How can a small protein grip a surface where oily and polar groups lie side by side? The target here, an AraC family transcriptional regulator from Pseudomonadota, presents aromatic rings and methionines among arginines, amides and exposed backbone. A binder has to cover the nonpolar parts without leaving buried polar groups unpaired.

Target sequence: MSDQSDHLRQIAAVDGHGYRIGKAIDWLKTNIASPLRVEELASRVQMSTPSFHHHFRQLAGMSPLRYQKWLRLNEARRLMLNEHYDVTTAAYAVGYESLSHFSREYTRMFGESPKRDITELRKSAGKL

The starting design, a helical minibinder of 64 residues: MDEGLTEEQKAIKFLSEYRVRFLIDFAKQGMPISELAEIAKNIIAGLSPEEREMFEAVAKELIQ

This is the structural model for those sequences.
Amino acid sequence: MSDQSDHLRQIAAVDGHGYRIGKAIDWLKTNIASPLRVEELASRVQMSTPSFHHHFRQLAGMSPLRYQKWLRLNEARRLMLNEHYDVTTAAYAVGYESLSHFSREYTRMFGESPKRDITELRKSAGKL
Amino acid sequence: MDEGLTEEQKAIKFLSEYRVRFLIDFAKQGMPISELAEIAKNIIAGLSPEEREMFEAVAKELIQ
Repeated sequence: MSDQSDHLRQIAAVDGHGYRIGKAIDWLKTNIASPLRVEELASRVQMSTPSFHHHFRQLAGMSPLRYQKWLRLNEARRLMLNEHYDVTTAAYAVGYESLSHFSREYTRMFGESPKRDITELRKSAGKL
Repeated sequence: MDEGLTEEQKAIKFLSEYRVRFLIDFAKQGMPISELAEIAKNIIAGLSPEEREMFEAVAKELIQ
């Protein structure tokens, strides 16, 4: 029942760094709201901090901090759109402690403020 | 699943599948196209020629 377990074992047989980065990604996905300290995450998967940064970027195409921001912003977007969270509740649910900080990073990522983005997404979904 | 591939090629294919699944998941989650393109470019820039060839082949297979 865990196809991911079998795939991770195959990665481990060939490239130990890929397996360790995969475990770090799983941790980030299941701990979205937790503060990220890259040094601690690297240590959790038994990698030096420089090696972790290098191999994480090589696998994911972005830094670990940028990946966490994406996870948080996307989950907040899902909460607002699909679960009808207001902006404040969504921001705090994904680990932000400042609504202005959340709104700024959301706008940088998606090009629109949280409220406008959800309004536009609902218009697009209604047309489909 | 991996008919006709050596063990080394199977491992490279598996990592390539992992990378392509990242991009597919980001797209399904609504990541902007400009961000997806930047991420794909960063991934490709870090790949060896053999890894790049496999990544492109897997992308064709999984995105269809």

All structures and binding outcomes here come from a model's assessment of the interface, not from experiment. Each variant is compared with the baseline, the best design so far, and its mutations are kept only if it becomes the new baseline. Mutations always refer to the binder.

## Variant 1: R19→L

What follows from R19→L in helix 1?

Prediction: It ranks far worse. The arginine hydrogen-bonds to the backbone of target Q58 and rests against target L59. Leucine cannot make that bond, which may be why the model finds no reliable placement for this binder.

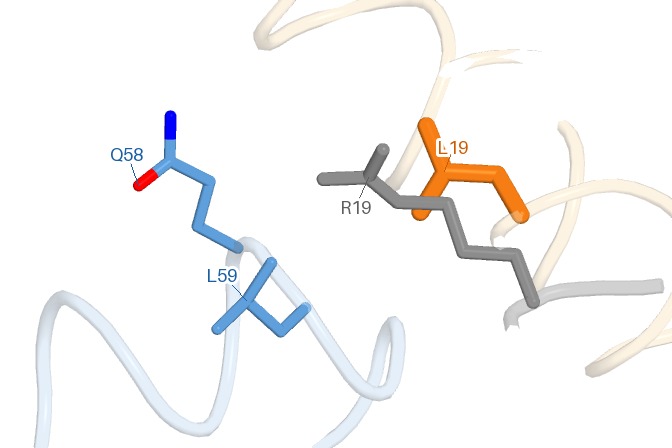
R19→L beside target Q58 and L59, with the old side chain gray, the new one orange and target residues blue. The close-ups each come from a single predicted structure, whose polar contacts are dashed; the text goes by what most predictions agree on, which may be fewer bonds.

## Variant 2: E35→D

Does shortening an acid in helix 2, E35→D, matter?

Prediction: The mutation is predicted to be harmless. Aspartate keeps the salt bridge to target R66. Contact with target M109 goes, as does that between binder F14 and target H7, so both appear dispensable.

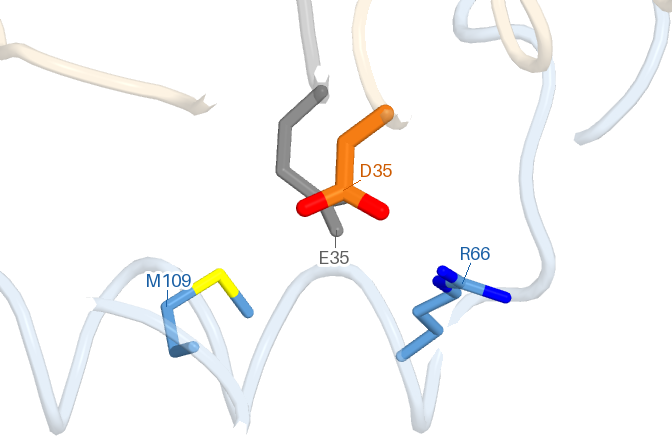
E35→D with target R66 and M109.

## Variant 3: D25→Q and E38→R

How does the binder fare with D25→Q in helix 1 and E38→R in helix 2?

Prediction: It ranks about the same. Position 25, previously without a stable partner, just grazes target K29. Position 38 trades a salt bridge with target R66 for a like charge nearby, suggesting that this bridge contributes little.

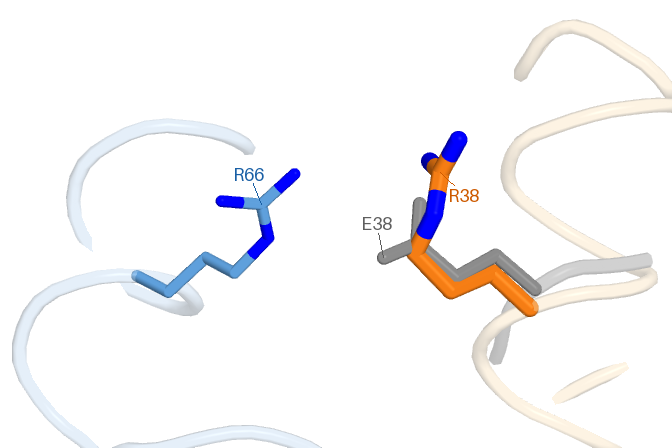
E38→R with target R66.

## Variant 4: R21→K

What does R21→K do in helix 1?

Prediction: The swap is predicted to be tolerated. It preserves the charge, and neither side chain steadily engages the target. Binder F14 again leaves target H7 at no evident cost.

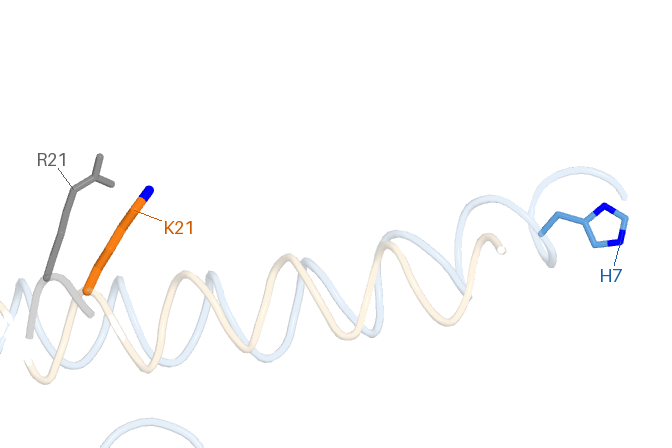
R21→K with target H7.

## Variant 5: E35→V

What happens with a nonpolar side chain in helix 2, E35→V?

Prediction: This is predicted to weaken binding greatly. Valine only brushes target R66 and M109, and binder Q29 loses its hydrogen bond to target W70. Since aspartate is tolerated here, the missing salt bridge is the likeliest cause.

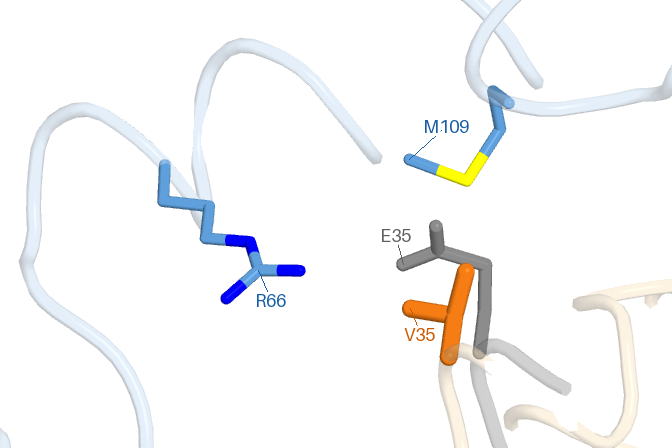
E35→V with target R66 and M109.

## Variant 6: Q29→L

How does Q29→L, late in helix 1, compare?

Prediction: It is far inferior by the score. Glutamine lies against target W70 and N74 and hydrogen-bonds to both. Leucine has similar bulk but no polar group, a plausible reason why no convincing bound arrangement emerges.

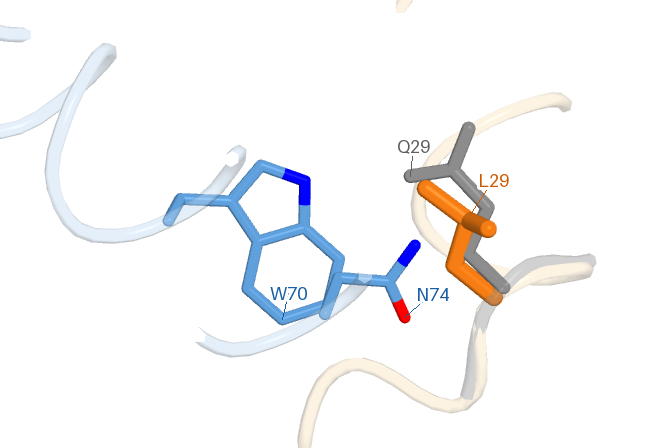
Q29→L, overlaid on the baseline's pose, with target W70 and N74.

## Variant 7: R19→Q

What comes of a neutral amide in helix 1, R19→Q?

Prediction: It ranks better and becomes the baseline. Glutamine keeps the hydrogen bond to the target Q58 backbone and the contact with target L59, so this position seems to need a donor rather than a charge. The binder shifts, and its F14, I43 and G46 lose contacts with target H7, A60 and Q58, respectively. These changes do not explain the gain.

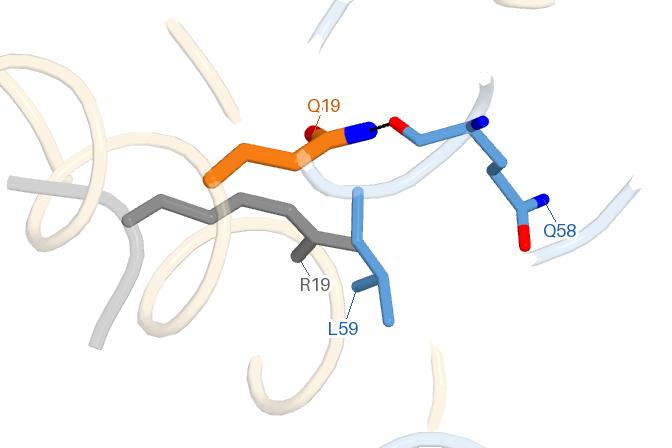
R19→Q with target Q58 and L59.

## Variant 8: L15→M and I39→T

What is the effect of L15→M in helix 1 with I39→T in helix 2?

Prediction: The pair is predicted to be helpful and is carried forward. Like their predecessors, M15 touches target Q58 and T39 touches target G61 and M62. The pose moves, bringing binder Y18, F22 and I43 against target G18, L59 and A60, respectively, while binder E38 loses its bridge to target R66. The added packing may account for the gain, but neither mutation can be credited alone.

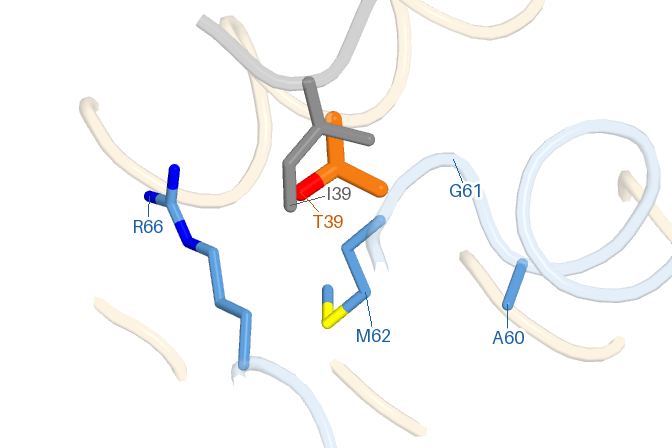
I39→T with target A60, G61, M62 and R66.

## Variant 9: Q29→I

Where does Q29→I in helix 1 rank?

Prediction: It ranks far worse. Isoleucine still touches target W70, but the hydrogen bond to that residue disappears, along with the one from the binder backbone to target N74. Nonpolar contact alone seems a poor substitute.

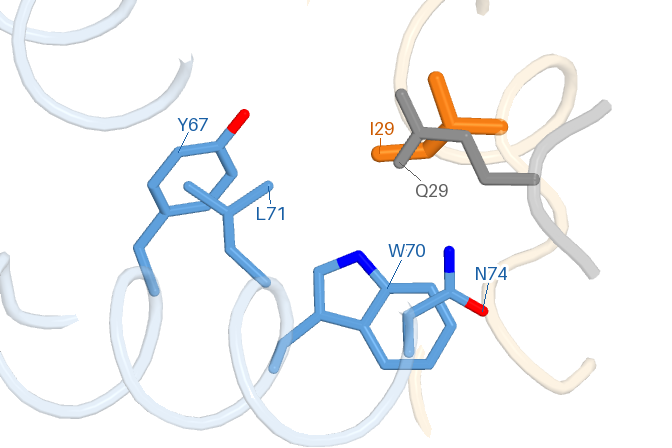
Q29→I with target Y67, W70, L71 and N74.

## Variant 10: M15→R and Q19→R

What if helix 1 takes two arginines, M15→R and Q19→R?

Prediction: Together they are predicted to be harmful. Position 15 lets go of target Q58, and binder P32 leaves target M109. R19 merely skims target Q58, without glutamine's hydrogen bond or its contact with target L59. Arginine makes that bond in the starting design, so its fit probably depends on the pose or its neighbors.

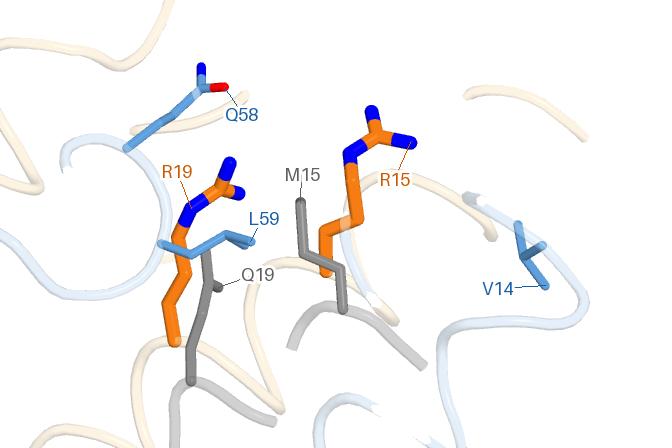
M15→R and Q19→R with target V14, Q58 and L59.

## Variant 11: M31→L

Does M31→L, in the loop after helix 1, make a difference?

Prediction: It is predicted to be very damaging. Both side chains lie against target W70, but binder Q29 loses its hydrogen bond there and binder T39 leaves target G61. Binder F22 moves from target L59 to Y67, and binder D25 gains a salt bridge to target K29. Branched leucine may fit less easily than flexible methionine, disturbing its neighbors.

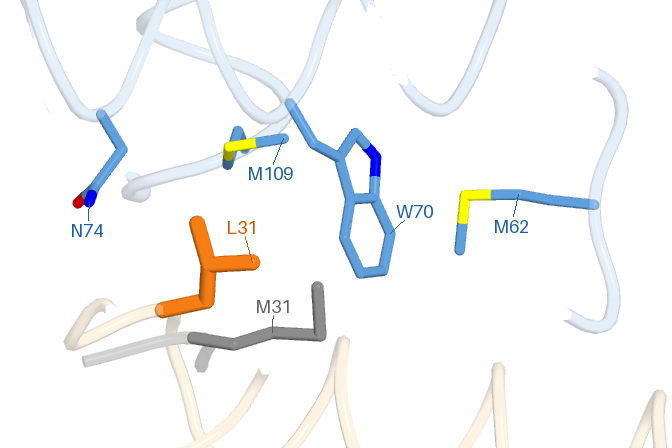
M31→L with target M62, W70, N74 and M109.

## Variant 12: P32→L and E51→L

How do P32→L in the loop and E51→L in helix 3 fare together?

Prediction: The variant ranks far worse. Proline nestles against target M109 and F110, whereas leucine hardly reaches M109. Binder M15, Y18 and E35 also lose packing, although binder F22 gains target Y67. Position 51 has no lasting contact either way, so losing proline is the likelier cause, though it is not tested alone.

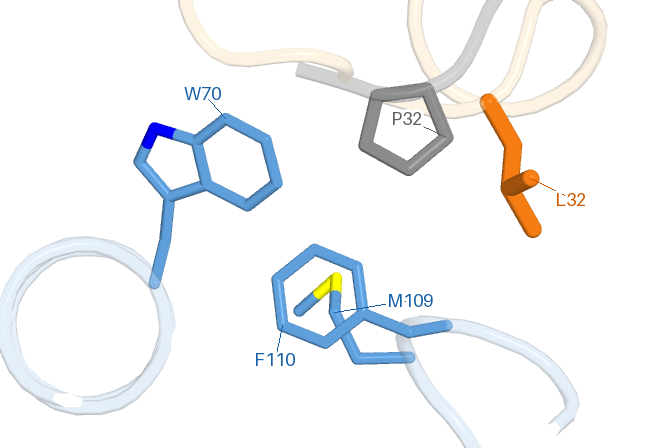
P32→L with target W70, M109 and F110.

## Variant 13: F26→L

What results from removing a ring in helix 1, F26→L?

Prediction: The mutation is predicted to strengthen binding and joins the baseline. Phenylalanine contacts target M62, Y67 and W70, while leucine keeps only W70. Binder F22 switches from target L59 to Y67, binder Y18 switches from target G18 to I25, and binder M15 leaves target Q58. The smaller residue may let the neighboring rings settle better.

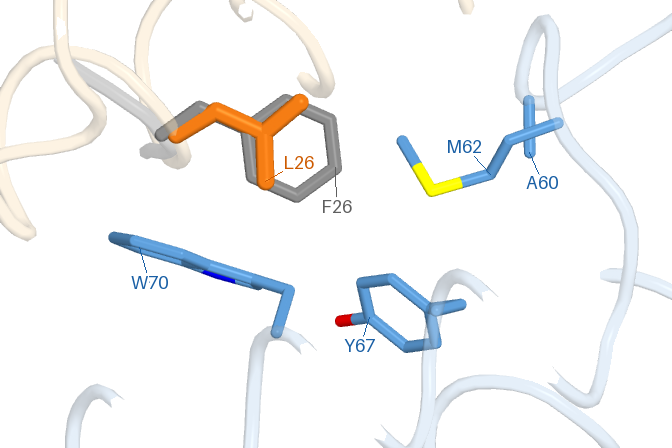
F26→L with target A60, M62, Y67 and W70.

## Variant 14: S34→G

Does S34→G in helix 2 alter the ranking?

Prediction: The ranking is essentially unchanged. Glycine can loosen a helix, but neither residue holds a target contact and no penalty shows.

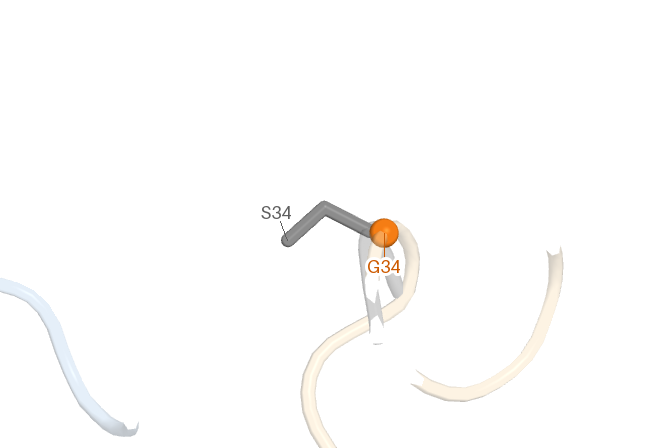
S34→G, with no target residue near enough to draw.

## Variant 15: Q29→T

How does a shorter polar residue in helix 1, Q29→T, perform?

Prediction: It is predicted to be tolerated. The hydrogen bond to target W70 goes, but the binder backbone still bonds to target N74. Keeping that bond may distinguish threonine from leucine and isoleucine, although their baselines differ.

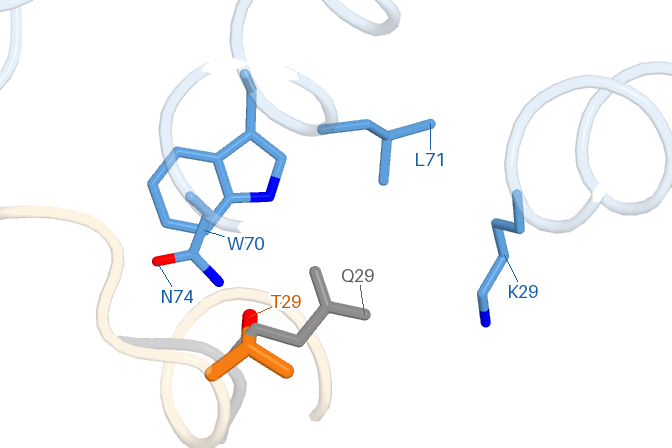
Q29→T with target K29, W70, L71 and N74.

## Variant 16: E8→K

What does reversing a charge early in helix 1, E8→K, do?

Prediction: It is predicted to be harmless. Neither residue has a steady partner on the target, which probably makes the charge here unimportant.

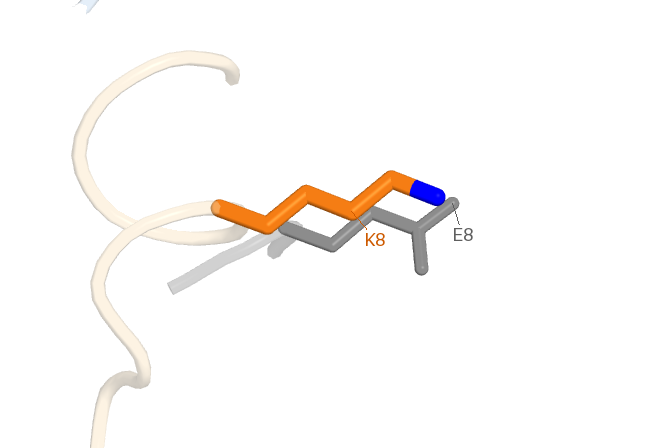
E8→K, with no target residue within drawing range.

## Variant 17: Q29→T and I33→K

What if Q29→T is paired with I33→K in helix 2?

Prediction: The pair ranks about level with the baseline. T29 again keeps only the backbone bond to target N74, and position 33 makes no stable target contact as either residue.

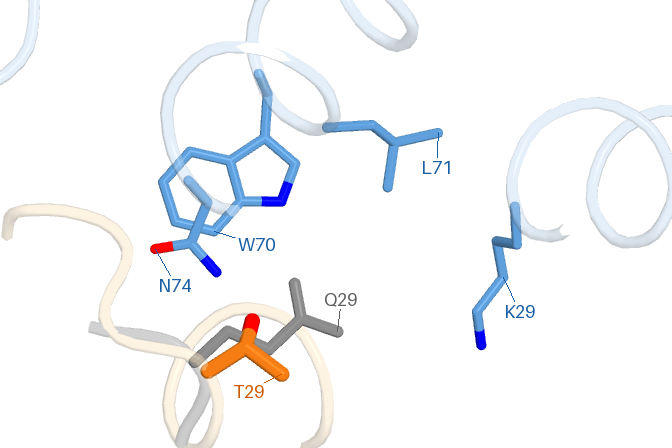
Q29→T in this pairing, with target K29, W70, L71 and N74.

## Variant 18: Q29→T and A57→K

How does Q29→T fare alongside A57→K in helix 3?

Prediction: Predicted binding changes little. The bond to target W70 is lost, the one to target N74 persists, and neither alanine nor lysine at 57 engages the target steadily. The baseline retains Q29.

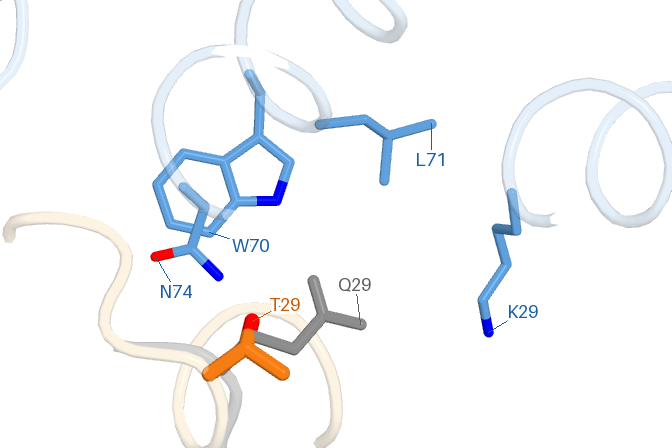
Q29→T near target K29, W70, L71 and N74.

## Variant 19: M31→W

What does a large ring in the loop, M31→W, bring?

Prediction: The variant is far inferior by the score. Tryptophan reaches target M62 and Y67 as well as W70, but the binder shifts. Its Y18 leaves target I25 for G18 and Y19, its F22 gains target M62, and its E35 and T39 lose target M109 and G61, respectively. As with leucine, a different shape here seems to unsettle the wider interface.

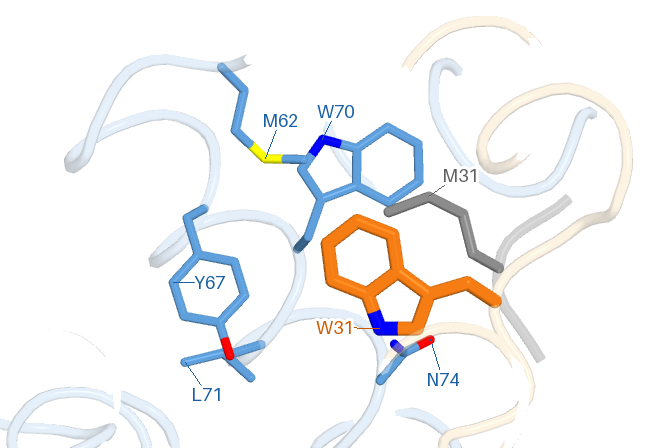
M31→W with target M62, Y67, W70, L71 and N74.

## What this target wants

The best design is variant 13, which carries L15→M, R19→Q, F26→L and I39→T. It ranks far better than the start, and its interface is modelled with confidence.

Final sequence: MDEGLTEEQKAIKFMSEYQVRFLIDLAKQGMPISELAETAKNIIAGLSPEEREMFEAVAKELIQ

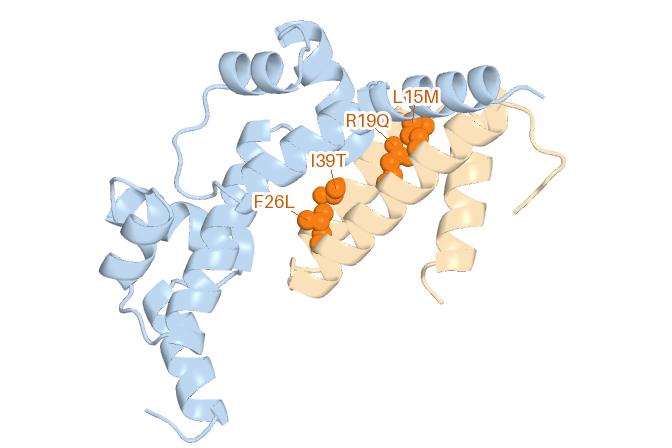
The final complex, with the target pale blue, the binder pale orange and side chains that differ from the start as orange spheres.

The predictions favor a nonpolar core of well-matched shapes. Binder Y18 covers target G22, I25 and L59, and binder F22 covers target I25, A60 and Y67, though neither is tested by mutation. Against target W70, leucine is preferred to phenylalanine at binder position 26, and methionine to leucine or tryptophan at 31. Binder P32 suits target M109 and F110, while binder T39, N42 and I43 line the target stretch from A60 to M62.

Around that core, the predictions favor polar anchors: glutamine at 19 for the target Q58 backbone, glutamine or threonine at 29 beside target N74, and an acid at 35 for target R66. Binder E38 also pairs with R66 in the final design but appears less important, and positions away from the interface tolerate several changes. The mutations to avoid are those that put nonpolar side chains at 19, 29 or 35, or that reshape the loop at 31 and probably 32, even when they add contacts.